The target is a winged helix DNA-binding domain-containing protein from Actinomycetes.

Target sequence: MTHPRAALDKELTAPLRLSIAAALAAVEEAEFAAVRDAVETNDAELSRQVSRLETAGYLVVSKKKSGRYARTWLTLTPHGRDRLSSHVSALRQITG

Starting minibinder: MVILRFRKDNDLSVDEMELAAEAILRALLKAPGFSDEDALALIRAYRGFRAGIRRSPEEARRGFRDFQRAAERAQRNKERRERRRRSQ

A model of the two together, with the target as the first chain:
Amino acid sequence: MTHPRAALDKELTAPLRLSIAAALAAVEEAEFAAVRDAVETNDAELSRQVSRLETAGYLVVSKKKSGRYARTWLTLTPHGRDRLSSHVSALRQITG
Amino acid sequence: MVILRFRKDNDLSVDEMELAAEAILRALLKAPGFSDEDALALIRAYRGFRAGIRRSPEEARRGFRDFQRAAERAQRNKERRERRRRSQ
């Protein structure tokens, strides 16, 4: 038996990354600007965090054509979903 | 044009539903093209979800589903409005 902190995820300890993953957990995909507004950040900061989460395998970035330009869509991966679930559960166990 | 697409089935905990619902509400209320009527319906559905949390996990899950339906309807209305604008 191990302490619940062992299930905390290093990537999701960062508040903004936790917020991004949580926002994506209920959706199949969400547009970049929708996520930016959901977590109350700016384009530059979101871009940095999205890149980090993508490199870690937590989300996928898709470019989808909307008229003449591409819109960026974000999707939480099964790995990211599992890490989020374990992290939130661990926090609940630690904090009651 | 929709800005998010809901999963049909999910295994979110009530804690995760709460975080997701708040984030989704914030995104939709800030996005352009939603009517005041749809915004109010979404807020009402969110409040119903919050009330369900206080009662039971099953009522929370039902309230979350109702919130999702309100969000989907609001996005459909926005999409219809955008199509009308294009044809003008």
């Amino acid at each position: 038996m191990t302490h619940p902190r062992a299930a905390l995820d290093k990537e999701l300890t960062a508040p903004l990354r936790l917020s991004i993953a949580a926002a994506l957990a209920a959706v199949e995909e969400a547009e970049f600007a929708a996520v930016r507004d959901a977590v109350e950040t700016n384009d530059a900061e979101l871009s940095r965090q999205v890149s980090r989460l993508e490199t870690a395998g937590y989300l996928v970035v898709s470019k989808k054509k909307s008229g003449r330009y591409a819109r960026t869509w974000l999707t939480l991966t099964p790995h990211g979903r599992d890490r989020l679930s374990s992290h939130v559960s661990a926090l609940r166990q630690i904090t009651g | 044009m929709v800005i998010l697409r809901f999963r049909k089935d999910n295994d979110l905990s009530v804690d995760e539903m709460e975080l997701a619902a708040e984030a989704i509400l914030r995104a939709l209320l800030k996005a352009p093209g939603f009517s005041d009527e749809d915004a109010l319906a979404l807020i009402r559905a969110y409040r119903g979800f919050r009330a369900g949390i206080r009662r039971s996990p099953e009522e929370a899950r039902r309230g979350f589903r109702d919130f999702q339906r309100a969000a989907e309807r609001a996005q459909r209305n926005k999409e219809r409005r955008e199509r009308r604008r294009r044809s003008q």

All structures and binding changes described here are computational predictions, not experimental observations.

## Step 1: binder position 16

The change p.Glu16Tyr replaces a glutamate in the binder's first helix that forms a salt bridge with target Arg81 and rests against target Val88. Predicted binding is much weaker, so the starting design remains the template. Tyrosine packs on target Leu84 and Val88, but the salt bridge is gone, and binder Arg7 loses its hydrogen bonds to the backbone of target Ala26 and Val27. The ring may be too bulky to fit here without disturbing neighboring contacts.

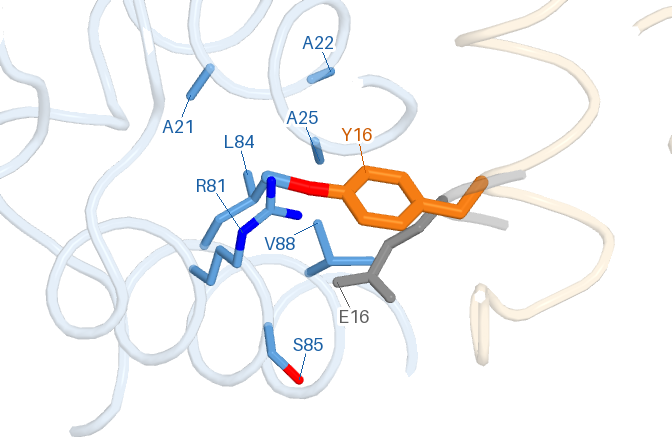
The site of p.Glu16Tyr, with the old side chain in gray, the new one in orange, and target residues including Arg81, Leu84 and Val88 in blue. Each close-up shows one of several predicted models, with close polar atoms joined by dashes; the discussion ignores those that don't recur across predictions.

## Step 2: binder position 19

One turn along the same helix, p.Leu19Arg alters a leucine that lies against target Ala22. The calculation strongly disfavors it, and the template stands. The arginine cannot be placed reliably, so its contacts are unknown. A long, charged side chain is plausibly a poor partner for the small nonpolar surface of an alanine.

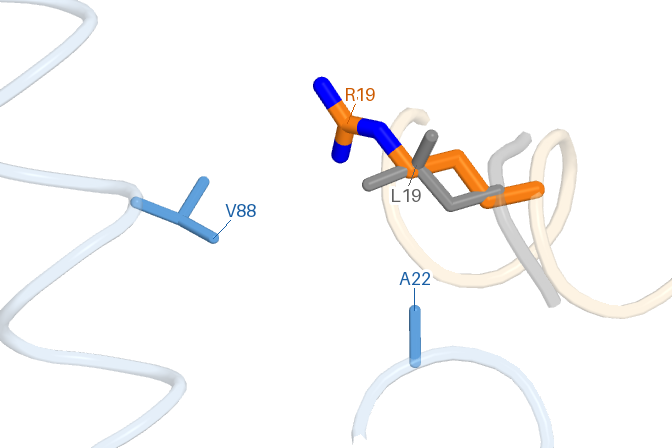
The change p.Leu19Arg, shown with target Ala22 and Val88.

## Step 3: binder position 6

Phe6, in the binder's short strand, contacts target Val27, and p.Phe6Leu makes it smaller and aliphatic. The change is predicted to be harmless but brings no clear gain, and it is not kept. Leucine only grazes target Ala26, Val27 and Glu28, which suggests that the ring contributes little to the interface.

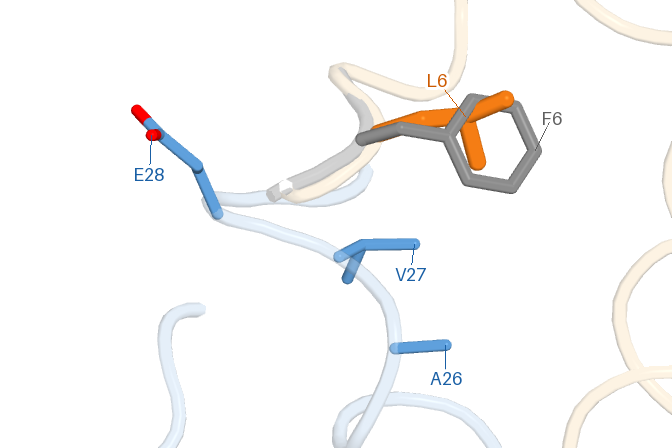
Target Ala26, Val27 and Glu28 around p.Phe6Leu.

## Step 4: binder position 16

With p.Glu16Ile, a branched hydrocarbon replaces the glutamate that pairs with target Arg81 and touches target Val88. The modelled interface improves, and this design becomes the template. Isoleucine packs on Leu84 and Val88 of the target helix. Binder Arg7 now lies against target Arg81 and loses its hydrogen bond to target Val27, but keeps the backbone bond with target Ala26. A compact nonpolar group appears to be worth more here than the salt bridge, so losing that bridge is unlikely to explain the tyrosine result by itself.

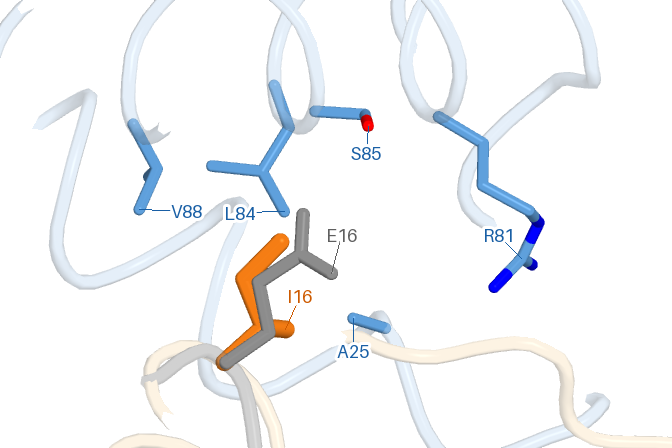
A close view of p.Glu16Ile with target Arg81, Leu84, Ser85 and Val88.

## Step 5: binder position 23

The change p.Ala23Gly removes the methyl group with which this helical binder residue touches the target's own Ala23. Predicted binding is about the same, and the template keeps its alanine. Glycine makes only marginal contact with target Ala38, and binder Arg26 stops packing on that residue. The methyl contact seems to be a minor one.

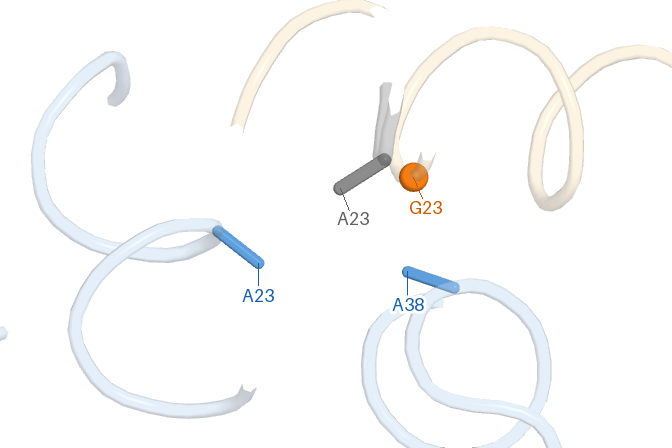
The binder change p.Ala23Gly opposite the target's Ala23 and Ala38.

## Step 6: binder position 7

Next, p.Arg7Tyr alters the loop after the binder's strand. Arg7 makes a backbone hydrogen bond with target Ala26 and lies along target Ala26, Val27, Glu28 and the similarly charged Arg81. The variant is predicted to bind worse and is set aside. Tyrosine packs on the same residues and hydrogen-bonds to target Arg81, but the backbone bond is missing. Holding the loop in place may matter more than relieving the apparent charge repulsion.

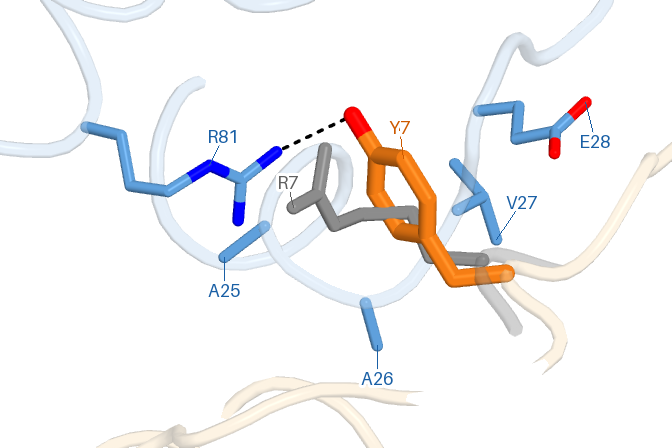
The change p.Arg7Tyr among target Ala26, Val27, Glu28 and Arg81.

## Step 7: binder position 1

At the binder's N-terminus, p.Met1Ser shortens a side chain that rests on target Arg71. Predicted binding is stronger, and Ser1 joins Ile16 in the template. Serine forms a hydrogen bond with that arginine. A small polar residue probably complements the charged side chain better than methionine's nonpolar bulk does.

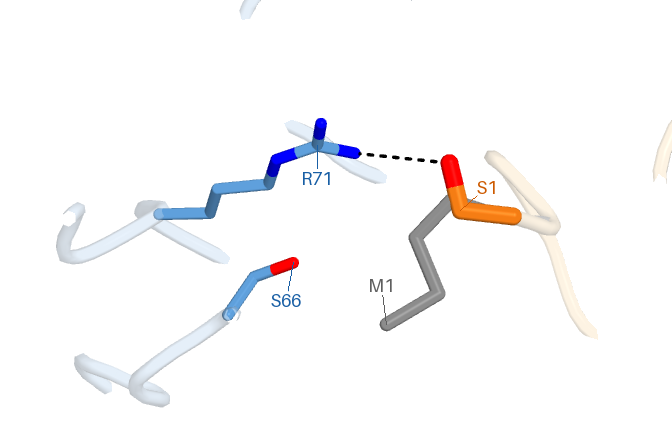
The change p.Met1Ser near target Ser66 and Arg71.

## Step 8: binder position 6

In the present template, Phe6 only brushes target Ala26, Val27 and Glu28, and p.Phe6Met exchanges it for a flexible chain. The calculation shows no real preference, so phenylalanine stays. Methionine's contact is just as light. Together with the leucine result, this suggests that the position is indifferent to hydrophobic shape.

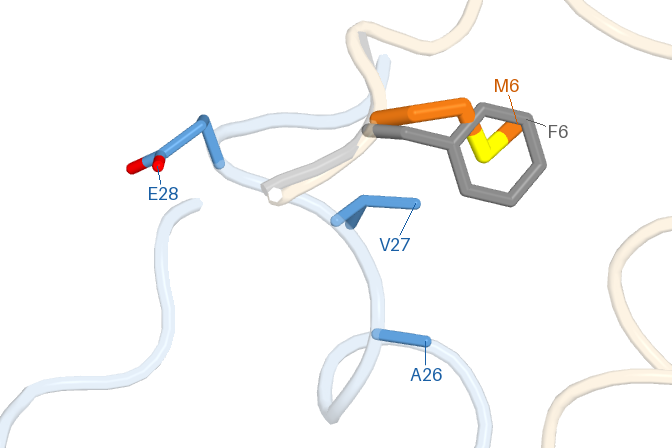
Target Ala26, Val27 and Glu28 beside p.Phe6Met.

## Step 9: binder position 16

The change p.Ile16Leu moves the branch point of a side chain that now packs on target Leu84, Ser85 and Val88. It is predicted to be neutral, and Ile16 is retained. Leucine covers the same residues, so the patch seems to accept an aliphatic group of this size with either branching pattern.

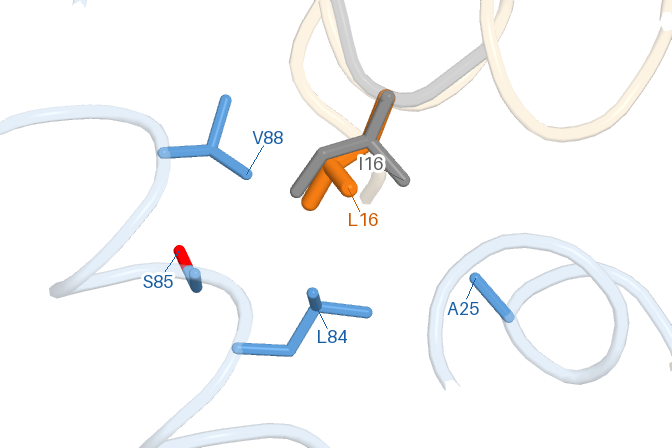
The change p.Ile16Leu facing target Leu84, Ser85 and Val88.

## Step 10: binder position 19

With p.Leu19Asn, the leucine on target Ala22 becomes a shorter, polar amide. The modelled interface deteriorates sharply, and the change is discarded. Asparagine scarcely reaches target Ala22 and Ala23. Farther along the helix, binder Ala23 shifts toward target Ala38, and binder Lys30 loses its salt bridge to target Glu40. Since both a charged and a neutral polar replacement fare badly, leucine's nonpolar packing probably helps seat the helix.

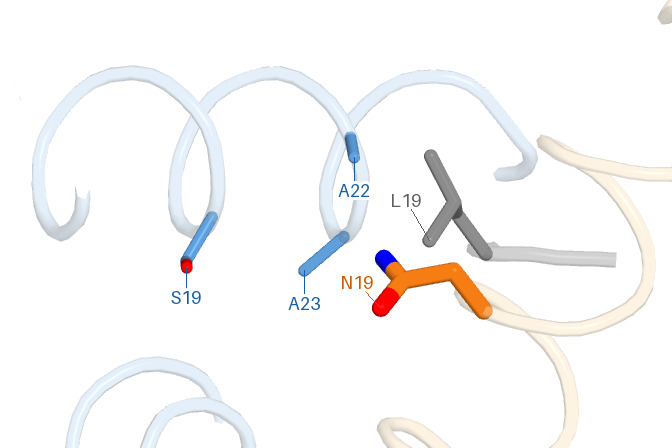
A close view of p.Leu19Asn with target Ser19, Ala22 and Ala23.

## Step 11: binder position 3

The change p.Ile3Phe enlarges a residue just before the binder's strand that makes a backbone hydrogen bond with target Glu31 and packs on target Ala34. It is predicted to be harmful and is not adopted. Phenylalanine preserves both interactions and adds packing on target Glu31, while binder Leu4 comes away from target Val27. The ring might displace the adjacent strand, although the contacts offer no clear explanation.

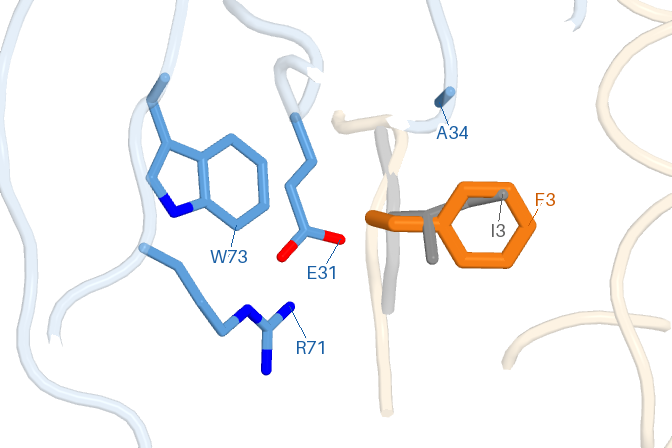
The change p.Ile3Phe with target Glu31, Ala34, Arg71 and Trp73.

## Step 12: binder position 1

Here p.Ser1Leu replaces the serine that hydrogen-bonds to target Arg71. The calculation disfavors the change, and Ser1 stays. Leucine loses the bond and hardly contacts the arginine. As with the original methionine, a hydrophobic side chain appears to offer this partner less than a small polar one.

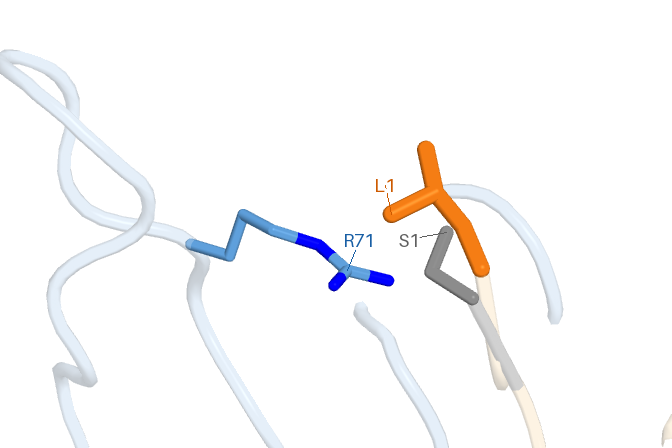
Target Arg71 next to p.Ser1Leu.

## Step 13: binder position 7

The change p.Arg7Asp reverses the charge of the residue that bonds to the backbone of target Ala26 and stretches past target Val27, Glu28 and Arg81. The variant is predicted to bind far worse, leaving the template as it is. Aspartate gains a salt bridge with target Arg81 and a hydrogen bond to the backbone of target Glu28. However, it loses the Ala26 bond and much of the packing, and puts a negative charge near Glu28. These costs probably outweigh the new ion pair.

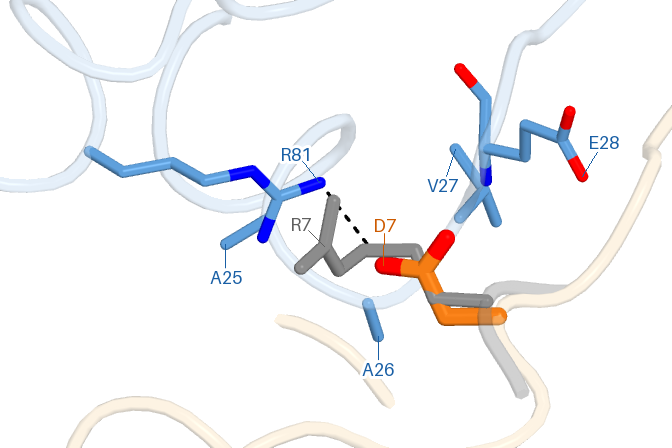
The change p.Arg7Asp shown with target Ala26, Val27, Glu28 and Arg81.

## Step 14: binder position 30

Toward the end of the binder's first helix, p.Lys30Phe replaces a lysine that leans on target Asp37 and forms a salt bridge with target Glu40. Predicted binding is weaker, so lysine is kept. Phenylalanine still touches target Asp37 but cannot make the salt bridge, and binder Ala27 loses contact with target Ala38. This acidic part of the target likely suits a positive charge better than a nonpolar ring.

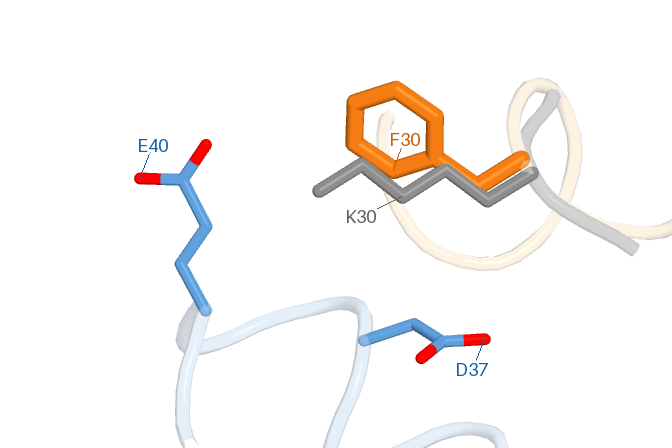
Target Asp37 and Glu40 facing p.Lys30Phe.

## Step 15: binder position 7

With p.Arg7Phe, a nonpolar ring takes the place of the arginine that bonds to the backbone of target Ala26 and packs on target Ala26, Val27, Glu28 and Arg81. The modelled interface deteriorates, and the change is dropped. Phenylalanine touches the same residues but, like tyrosine, lacks the backbone bond. Covering the same surface is apparently not enough.

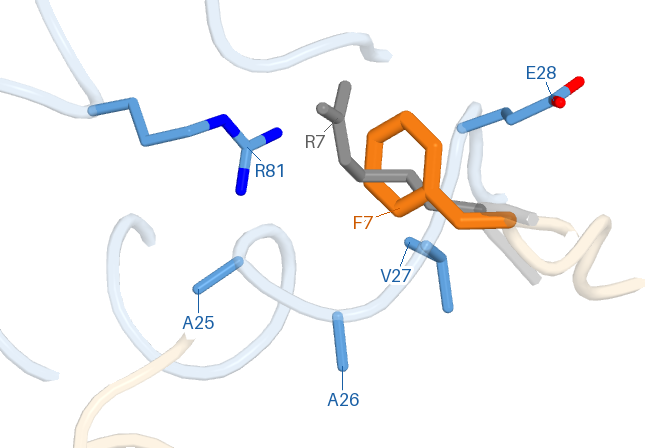
A close view of p.Arg7Phe with target Ala26, Val27, Glu28 and Arg81.

## Step 16: binder position 7

The change p.Arg7Glu puts a longer acid than aspartate at the position that bonds to target Ala26 and lies against target Val27, Glu28 and Arg81. It is predicted to be harmful, and Arg7 remains. Glutamate forms a salt bridge with target Arg81 and packs on target Val27 and Glu28, but loses its hold on Ala26. Every replacement tried here gives up that backbone bond, which makes it a likely common cause.

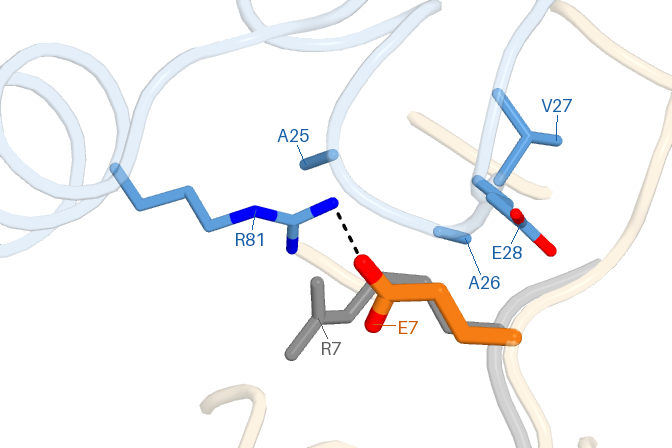
The change p.Arg7Glu amid target Ala26, Val27, Glu28 and Arg81.

## Step 17: binder position 16

In p.Ile16Tyr, an aromatic side chain replaces the isoleucine lying on target Leu84, Ser85 and Val88. Predicted binding is much weaker, and the template is unchanged. Tyrosine packs on target Leu84 and Val88 and hydrogen-bonds to the backbone of Leu84. Yet binder Arg7 again loses its backbone bond with target Ala26, and binder Lys30 separates from target Glu40. Disruption at such distant sites suggests that the oversized ring shifts the way the binder sits.

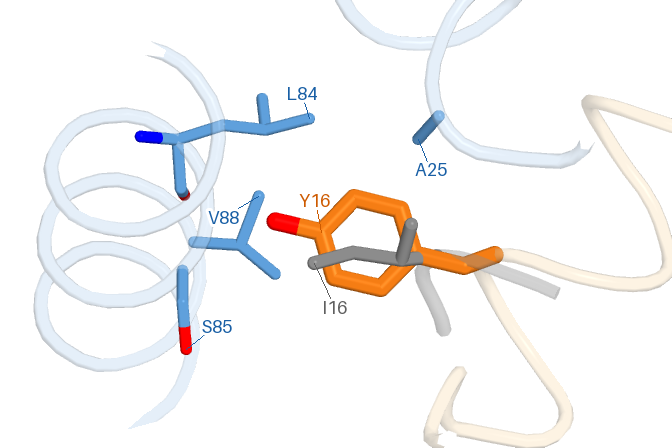
Target Leu84, Ser85 and Val88 around p.Ile16Tyr.

## Step 18: binder position 2

The change p.Val2Ala trims a residue in the binder's N-terminal loop that only skims target Trp73. The calculation finds it about equal to the template, which keeps valine. Alanine makes faint contact with target Arg71 and Trp73, so this side chain probably carries little of the interface.

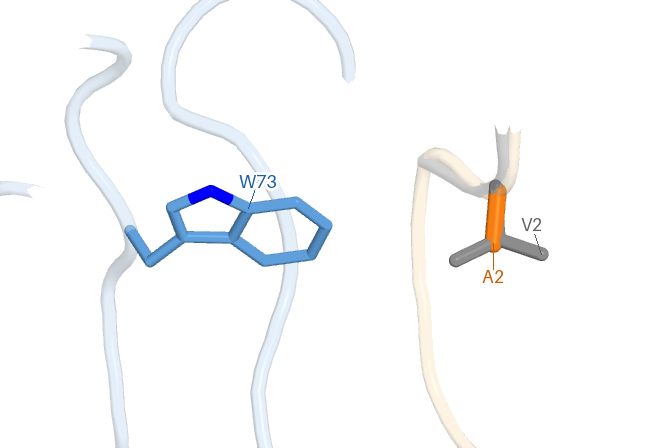
The change p.Val2Ala near target Trp73.

## Step 19: binder position 26

With p.Arg26Asp, a short acid replaces a helical arginine that hydrogen-bonds to the backbone of target Ala38 and packs on target Ala38 and Glu40. The calculation strongly disfavors the change, and it is not carried forward. Aspartate still touches target Ala38, but loses the hydrogen bond and brings a like charge close to target Glu40. Binder Ala27 also loses its packing on target Ala38. Repulsion and the loss of a long hydrogen-bond donor probably both contribute.

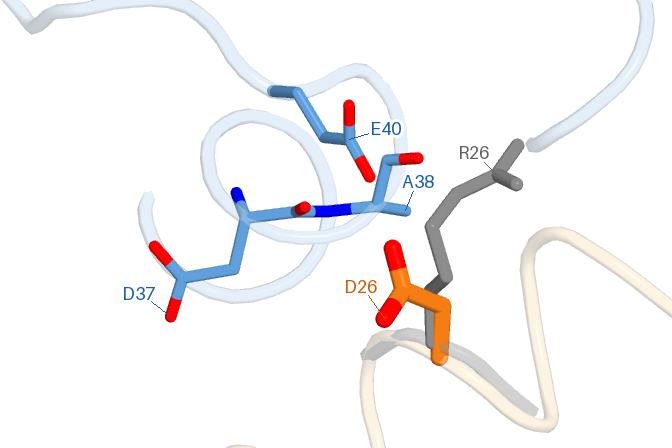
The change p.Arg26Asp opposite target Asp37, Ala38 and Glu40.

## The resulting design

The best design overall is the template from step 7, carrying p.Met1Ser/p.Glu16Ile. It is predicted to bind far better than the starting design, and its interface is modelled with confidence.

Final sequence: SVILRFRKDNDLSVDIMELAAEAILRALLKAPGFSDEDALALIRAYRGFRAGIRRSPEEARRGFRDFQRAAERAQRNKERRERRRRSQ

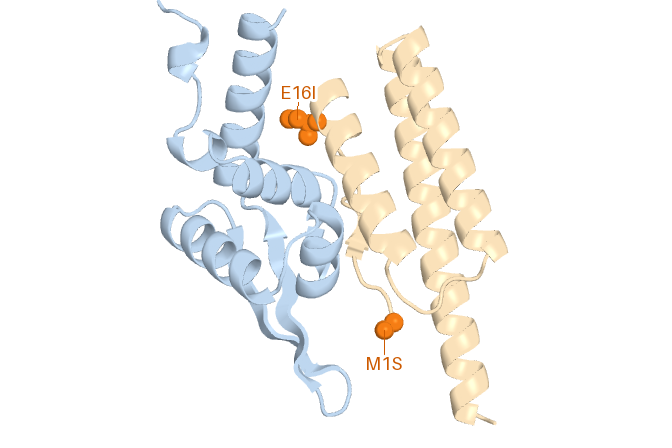
The whole final complex, with the target in pale blue, the binder in pale orange, and the side chains that differ from the start as orange spheres.

## What the target wants from a binder

The predictions favor a binder that lays a helix across the target's nonpolar surface and pairs an extended segment with its strand. On the helix, binder position 16 does best with isoleucine or leucine against target Leu84, Ser85 and Val88, while tyrosine is strongly disfavored. Position 19 should keep leucine against target Ala22, as both polar replacements carry a large predicted cost. Near target Asp37, Ala38 and Glu40, the calculation prefers long, basic side chains, namely binder Arg26 and Lys30, over an acid at 26 or a ring at 30.

In the extended segment, binder Ile3, Arg5 and Arg7 make backbone hydrogen bonds with the target between Ala26 and Glu31. Arginine is favored at position 7 over both aromatic and acidic residues, despite its closeness to target Arg81. Isoleucine is preferred to phenylalanine at position 3, and serine, which hydrogen-bonds to target Arg71, to methionine or leucine at position 1.

Binder positions 2, 6 and 23 tolerate the modest changes tried. Binder Leu4, Arg5, Leu12, Asp15, Ala27 and Phe64 also contact the target, but their preferences are untested. Overall, the predictions favor compact nonpolar packing and intact backbone pairing, and they argue against bulky rings or new salt bridges that come at the expense of either.